User: A tryptophan at the end of a helix stands out in this site on a helix-turn-helix transcriptional regulator from Comamonadaceae. The binder is an antibody Fv.

Target: MQLNRTKPEAPVYIQGPRLRQRWGISNSTFYEKLKAGVIPAPEYPFGPSKPYWRMEAIERFEDASKVGA

Starting antibody: VH: QVQLVQSGAEVKKPGASVKVSCKASGYTDTNYTDHWVRQAPGQGLEWMGRINAIIDLIKYAPRLQDRVTMTRDTSTSTVYMELSSLRSEDTAVYYCARYVDKEHYYWGQGTTVTVSS VL: DVVMTQSPLSLPVTLGQPASISCKSSQSLLSYIGKNYLNWFQQRPGQSPRRLIYEASNRSSGVPDRFSGSGSGTDFTLKISRVEAEDVGVYYCMQYRQAPYTFGQGTRLEIK

Predicted complex (target, then binder):
């Protein structure tokens, strides 16, 4: 599946390394929290070995977790 | 009602470190984000970083990330900011701010840190 | 970094007249969930900042309705419909779409 960011309805994704950088956390902390169910589950639009996160889900999670200002 | 009370003014020499505390009073949720913002004399506001209590997200401004450390003590409802290797341009008023939700956003009174040779 | 540019930097206003402050961001502040991550703060002389507006257009609790915020994406405006003496101070916009969070330079509002 090609990324569909040019269409209004298409999901926008972020990969793990950029999400860790966004949040400023280590790889081990990130996967610890993922395993514990603290952060949103990934999707696999490009096959089972490449996890992606919907930006809408990330931003809703951030709002609910009061990561705002 | 939450009130943020910061530690008192500090005078430091270049190369030293300073640790400013910010204590919340009143009953508070554990779900919040604390920010540190500083203001040099006659200047605007500069965001230094945040610490989120829910998922322990800590993010520093890149300009300061090698010198700033933020920590929290949930047992005393206190957040700390430590800035090391101080220089004269670090002279500023340092504010803590706590975001809890759209109705509850609090600022401390500010802590003056003066770095002089 | 997202650069925030305010204009004017100095705003003398006659008591009772309207005031308008512009804030432009170097990148869009409109999120994937439809929110504009922009705050307006007021800092009265000798005081800590106080949030006036969040998410570009929502007044904070206790803020008089003469204050309003508008805009989306990269262009934002704070308006005061009738300036009062207590409105003297410096006004800052701040983006919180991405770290480092950044403020505008500030707009100094004075009664002339």
């Amino acid at each position: 599946m090609q990324l569909n960011r040019t269409k209004p309805e298409a999901p926008v994704y972020i990969q793990g390394p950029r999400l860790r950088q966004r949040w400023g956390i280590s790889n081990s902390t990130f996967y610890e929290k993922l395993k514990a169910g603290v952060i949103p589950a990934p999707e696999y639009p490009f096959g089972p070995s490449k996890p992606y996160w919907r930006m809408e889900a990330i931003e809703r999670f951030e709002d609910a977790s009061k990561v705002g200002a | 009602q939450v009130q943020l009370v910061q530690s008192g003014a500090e005078v430091k020499k270049p190369g030293a470190s300073v640790k400013v505390s910010c204590k919340a009073s009143g009953y508070t949720d554990t779900n919040y984000t604390d920010h540190w913002v500083r203001q040099a004399p006659g200047q605007g506001l500069e965001w230094m970083g945040r610490i989120n209590a829910i998922i322990d997200l800590i993010k520093y401004a890149p300009r300061l990330q090698d010198r700033v450390t933020m920590t929290r003590d949930t047992s005393t409802s206190t957040v700390y900011m430590e800035l090391s290797s101080l220089r004269s341009e670090d002279t500023a008023v340092y504010y803590c701010a706590r975001y809890v939700d759209k109705e509850h956003y609090y600022w401390g009174q500010g802590t003056t840190v003066t770095v002089s040779s | 970094d997202v650069v925030m540019t305010q204009s004017p930097l100095s705003l003398p206003v006659t008591l009772g007249q309207p005031a308008s402050i512009s804030c432009k961001s170097s990148q869009s502040l409109l999120s994937y969930i439809g929110k504009n991550y922009l705050n307006w703060f007021q800092q009265r002389p000798g005081q800590s900042p106080r949030r006036l507006i969040y998410e570009a257009s929502n007044r904070s609790s206790g803020v008089p309705d003469r204050f309003s915020g508008s805009g989306s994406g990269t262009d934002f405006t704070l308006k005061i419909s009738r300036v009062e003496a207590e409105d003297v101070g410096v006004y800052y916009c701040m983006q919180y779409r991405q770290a480092p969070y950044t403020f505008g330079q500030g707009t100094r509002l004075e009664i002339k």

How should I read the comparisons?

Model: All structures and outcomes here are computed predictions, with no binding measurements behind them. HC and LC mark the antibody's heavy and light chains, each numbered sequentially. Every design is compared with the template, the best one so far.

User: What do HC Y105M, LC Y32R and LC K35V do together?

Model: They are predicted to destabilize the complex, so the template stays. LC Val35 loses the lysine's salt bridge to target Asp63, while HC Met105 and LC Arg32 keep the tyrosines' contacts. New salt bridges elsewhere apparently don't compensate, but no single edit can be blamed.

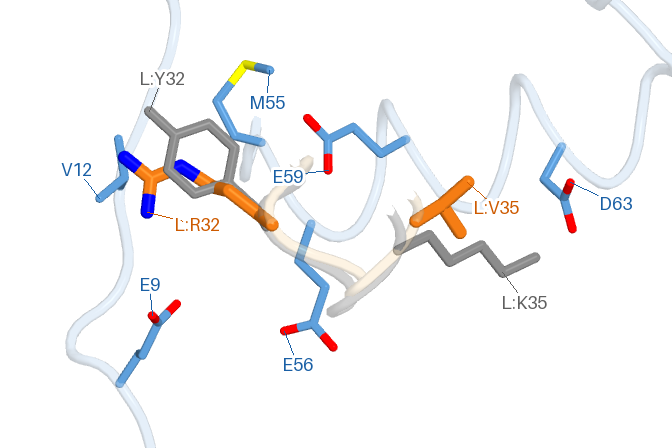
LC Y32R and K35V near target Val12, Met55, Glu59 and Asp63, with old side chains gray, new ones orange and target residues blue. Here and below, any dashes link polar atoms that lie close in one sampled model; the discussion ignores those that don't recur across predictions.

User: And LC Y32R alone?

Model: Predicted affinity is lower, and the edit is dropped. The tyrosine lies against target Val12, Met55 and Glu59. Arginine adds a salt bridge to Glu59 but leaves Val12, suggesting that this partly hydrophobic patch prefers a ring to an extra charge.

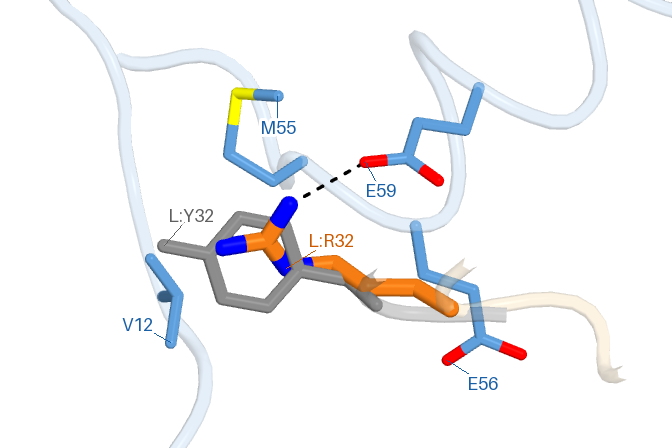
LC Y32R with target Val12, Met55, Glu56 and Glu59.

User: What about HC I55L with LC Y37R?

Model: The pair is predicted to stabilize the complex and enters the template. LC Arg37 replaces a hydrogen bond to target Asp63 with a salt bridge, a natural match for a carboxylate. HC Leu55 stays against target Phe61, trading Lys33 and Val38 for Ser65. Either edit could be responsible.

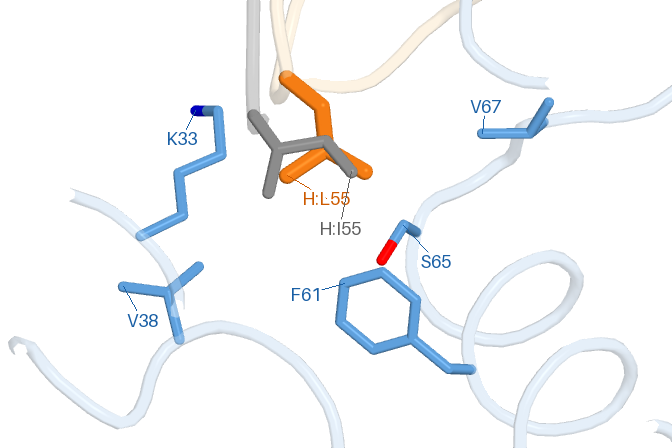
HC I55L with target Lys33, Val38, Phe61, Ser65 and Val67.

User: How does LC I33S fare?

Model: It is predicted to be deleterious, so isoleucine stays. Serine keeps the backbone hydrogen bond to target Glu59 but gives up packing against Glu56, Glu59 and Arg60. Even charged side chains offer nonpolar stems, and covering them seems to help in this template.

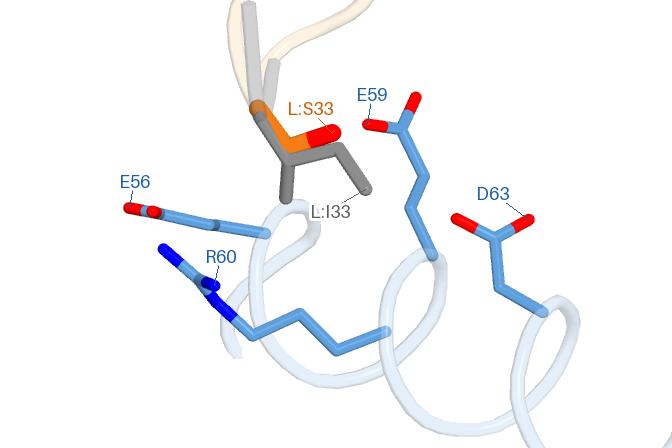
LC I33S with target Glu56, Glu59, Arg60 and Asp63.

User: What happens with HC N31S?

Model: Predicted affinity is about the same, and the template keeps asparagine. Where asparagine rests against target Lys66, serine hydrogen bonds to it. The exchange may be even because polar groups must give up water to pair with each other.

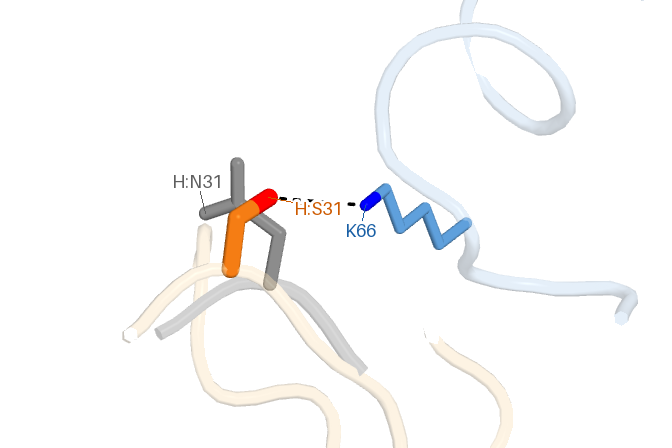
HC N31S with target Lys66.

User: And HC L57G?

Model: This edit is predicted to be beneficial and is carried forward. The leucine, in the second HC binding loop, packs against target Trp23, Ile25 and Val67, whereas glycine only grazes Trp23, Gly24 and Ile25. Contacts shift elsewhere, with HC Asn31 gaining a hydrogen bond to the backbone of target Ala64, but they don't clearly explain the result. Glycine may relieve crowding or let the loop settle differently.

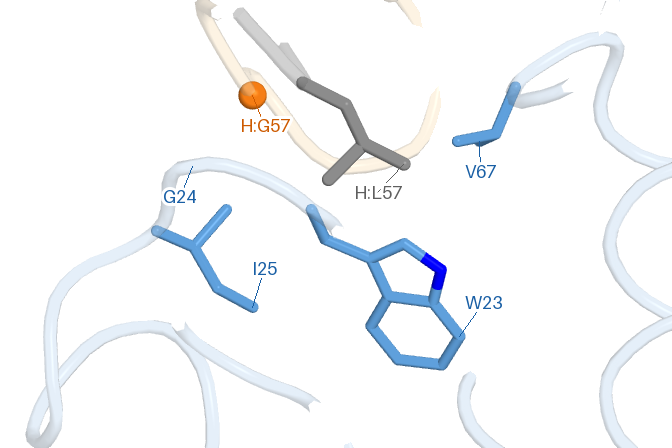
HC L57G with target Trp23, Gly24, Ile25 and Val67.

User: What comes of combining HC T33L, L55F and V100D?

Model: Predicted affinity is higher, making this design the template. HC Phe55 keeps the leucine's current partners, target Trp23, Ile39, Phe61 and Val67, and also reaches Ile25 and Lys33, plausibly filling this hydrophobic patch more fully. HC Leu33 gives up a hydrogen bond but lies along target Lys66, Val67 and Gly68. HC Asp100 loses the backbone hydrogen bond to Lys66, while HC Arg50 gains hydrogen bonds to the target backbone at Arg22 and Gly68. The credit belongs to the combination.

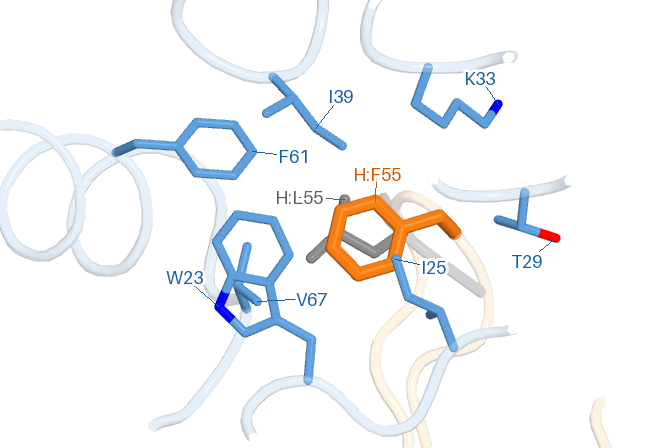
HC L55F with target Trp23, Ile25, Lys33, Ile39, Phe61 and Val67.

User: How about HC Y32N, HC R50T and LC R97Y?

Model: They are predicted to destabilize the complex greatly, and none is kept. HC Thr50 loses the arginine's hydrogen bonds to the backbone of target Arg22, Trp23, Gly68 and Ala69. LC Tyr97 loses the salt bridge to target Glu59, while HC position 32 hardly meets the target either way. The missing arginines are the likely causes, in unknown proportions.

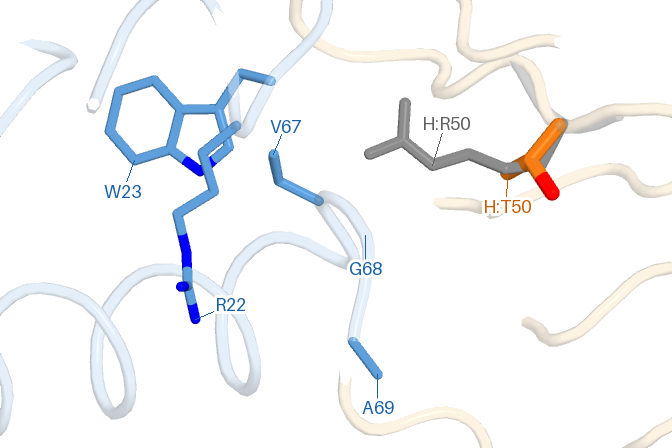
HC R50T with target Arg22, Trp23, Val67, Gly68 and Ala69.

User: What does LC K35H do?

Model: It is predicted to be neutral, so lysine remains. Histidine only brushes target Asp63, where lysine forms a salt bridge. That bridge may be dispensable because LC Arg37 also pairs with Asp63.

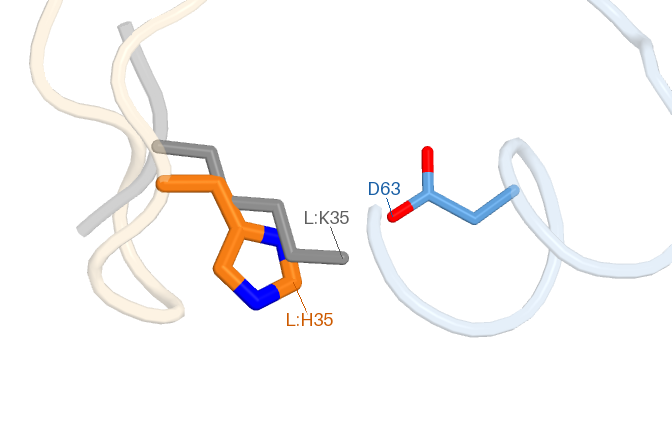
LC K35H with target Asp63.

User: And HC R50Q by itself?

Model: Predicted affinity is lower, and arginine stays. Shorter and uncharged, glutamine makes only glancing contact with the target's tail, Val67 to Ala69, and loses the hydrogen bonds to the target backbone. Neighboring contacts fade too. This isolates HC Arg50, whose reach and hydrogen bond donors probably tie the tail to the Trp23 region.

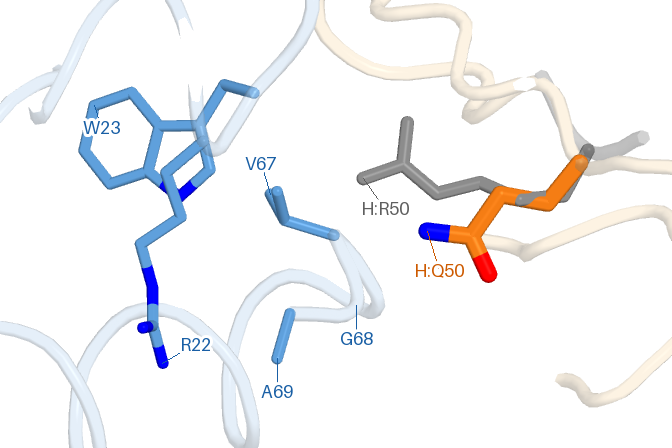
HC R50Q with target Arg22, Trp23, Val67, Gly68 and Ala69.

User: What about HC L33I, N52P and D56S?

Model: The combination is predicted to be deleterious and is set aside. HC Ile33 keeps target Lys66 but loses Val67 and Gly68. HC Pro52 still touches Val67 but cannot donate a hydrogen bond to its backbone, and HC position 56 remains peripheral. A looser hold on the tail is a plausible cause.

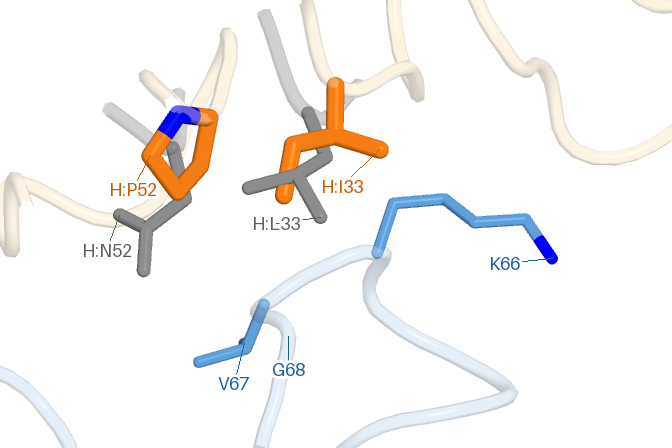
HC L33I and N52P with target Lys66, Val67 and Gly68.

User: How do HC N31F, LC S31Y and LC R97T compare?

Model: Predicted affinity is far lower, leaving the template unchanged. Target Glu59 loses both its hydrogen bond from LC Ser31 and its salt bridge with LC Arg97, and LC Tyr31 simply leans against it. HC Phe31 touches target Ser65, as asparagine does. Covering a carboxylate while removing its polar partners is probably costly, though the edits aren't separated.

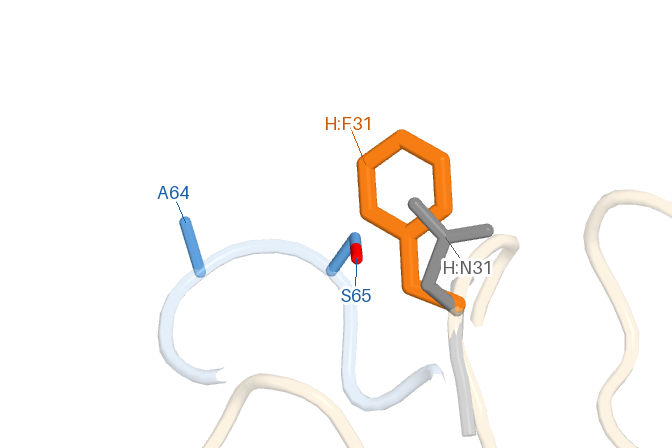
HC N31F with target Ala64 and Ser65.

User: What does LC I33S do on the present template?

Model: Here it is predicted to be neutral, and it isn't adopted. Serine loses the packing against target Glu56, Glu59 and Arg60, along with the backbone hydrogen bond. However, LC Ser31 now packs against Glu59 instead of hydrogen bonding, and LC Tyr32 reaches Glu56. These shifts may compensate, so the isoleucine's value appears to depend on the rest of the antibody.

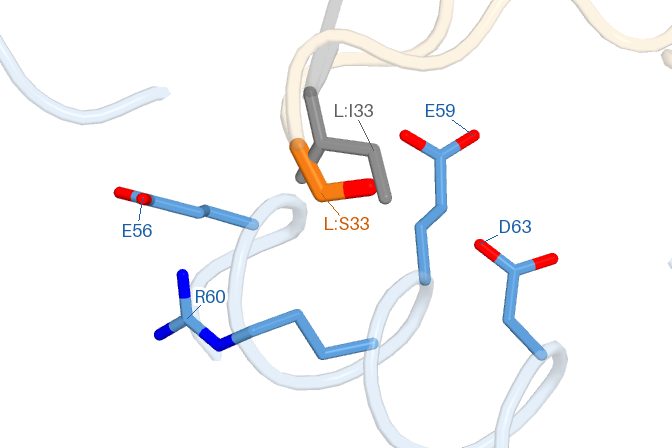
LC I33S with target Glu56, Glu59, Arg60 and Asp63.

User: And HC R50V, N52Y and D101W?

Model: Together they are predicted to destabilize the complex, so they are dropped. HC Val50 has no lasting contact with the target. HC Tyr52 packs against target Trp23, Val67 and Gly68 but loses the hydrogen bond to the Val67 backbone, and HC position 101 still only skims Lys66. Added packing seemingly cannot replace the lost hydrogen bonds.

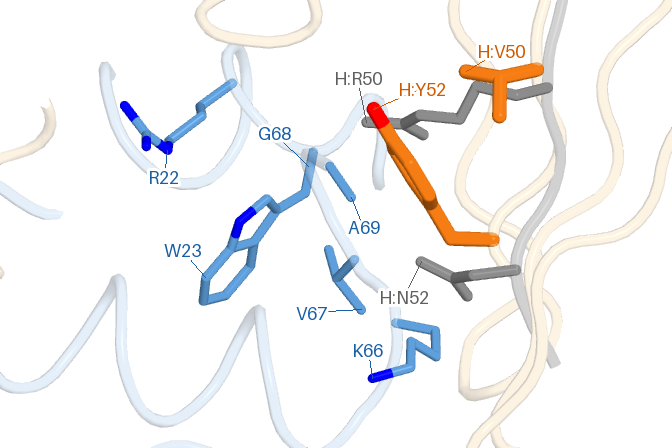
HC N52Y and R50V with target Arg22, Trp23 and Lys66 through Ala69.

User: What about HC K59Y with LC Y101N?

Model: This pair is predicted to be deleterious, and the template stands. HC Lys59 hydrogen bonds to the backbone of target Gln21, and LC Tyr101 to that of Ala69. Neither replacement keeps its bond, and HC Arg50 loses part of its network, so any of these losses could contribute.

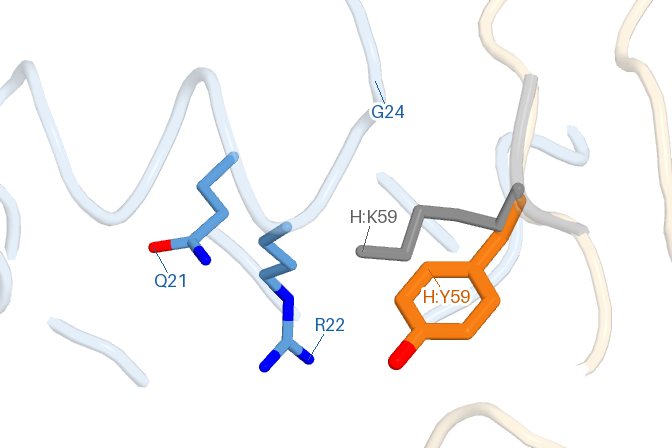
HC K59Y with target Gln21, Arg22 and Gly24.

User: How do HC N52I and F55L fare?

Model: Predicted affinity is lower, and neither is retained. HC Ile52 adds contact with target Trp23 but lacks the hydrogen bond to the Val67 backbone. HC Leu55 falls short of target Ile25 and Lys33, and HC Arg50 lets go of Gly68 and Ala69. Both the reduced packing and the looser tail may matter.

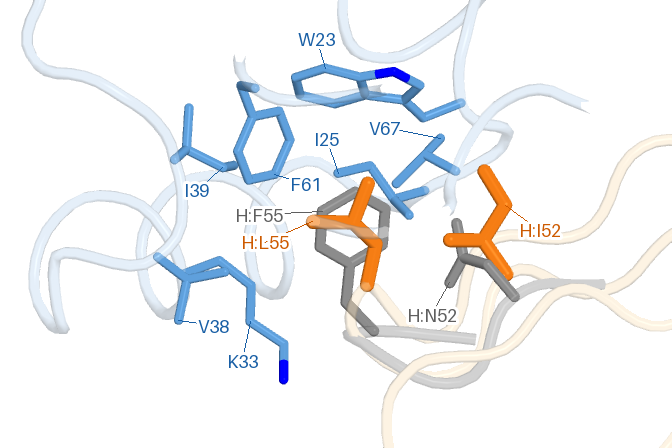
HC F55L and N52I with target Trp23, Ile25, Lys33, Ile39, Phe61 and Val67.

User: Which design ranks highest overall?

Model: The one carrying HC T33L, I55F, L57G and V100D with LC Y37R. Its predicted affinity is far higher than the starting antibody's, and its interface is modelled with confidence.

Sequence: VH: QVQLVQSGAEVKKPGASVKVSCKASGYTDTNYLDHWVRQAPGQGLEWMGRINAIFDGIKYAPRLQDRVTMTRDTSTSTVYMELSSLRSEDTAVYYCARYDDKEHYYWGQGTTVTVSS VL: DVVMTQSPLSLPVTLGQPASISCKSSQSLLSYIGKNRLNWFQQRPGQSPRRLIYEASNRSSGVPDRFSGSGSGTDFTLKISRVEAEDVGVYYCMQYRQAPYTFGQGTRLEIK

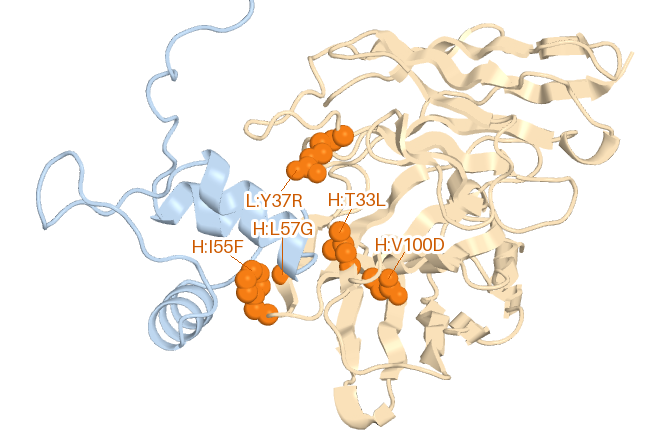
The whole complex, with the target pale blue, the antibody pale orange and side chains that differ from the start as orange spheres.

User: So what does this target want from a binder?

Model: The predictions favor a long hydrogen bond donor, HC Arg50, linking the target backbone around Trp23 to the tail, with glycine nearby at HC position 57. Single edits support both. Combined edits suggest an aromatic HC Phe55 against target Trp23, Ile25, Ile39 and Phe61, a hydrophobic HC Leu33 along the tail, and hydrogen bonds to the target backbone from HC Asn52, HC Lys59 and LC Tyr101.

Along the target's acidic helix, they favor an aromatic LC Tyr32 over Met55 and nearby Val12. Combined edits also point to LC Ser31 and Arg97 as partners for target Glu59, and LC Arg37 for Asp63. HC position 31 tolerates serine and LC position 35 histidine, while serine at LC position 33 depends on context.

The changes to avoid are shortening HC Arg50, trading the LC Tyr32 ring for arginine, stripping target Glu59 of polar partners, and exchanging hydrogen bonds to the target backbone for bulk alone.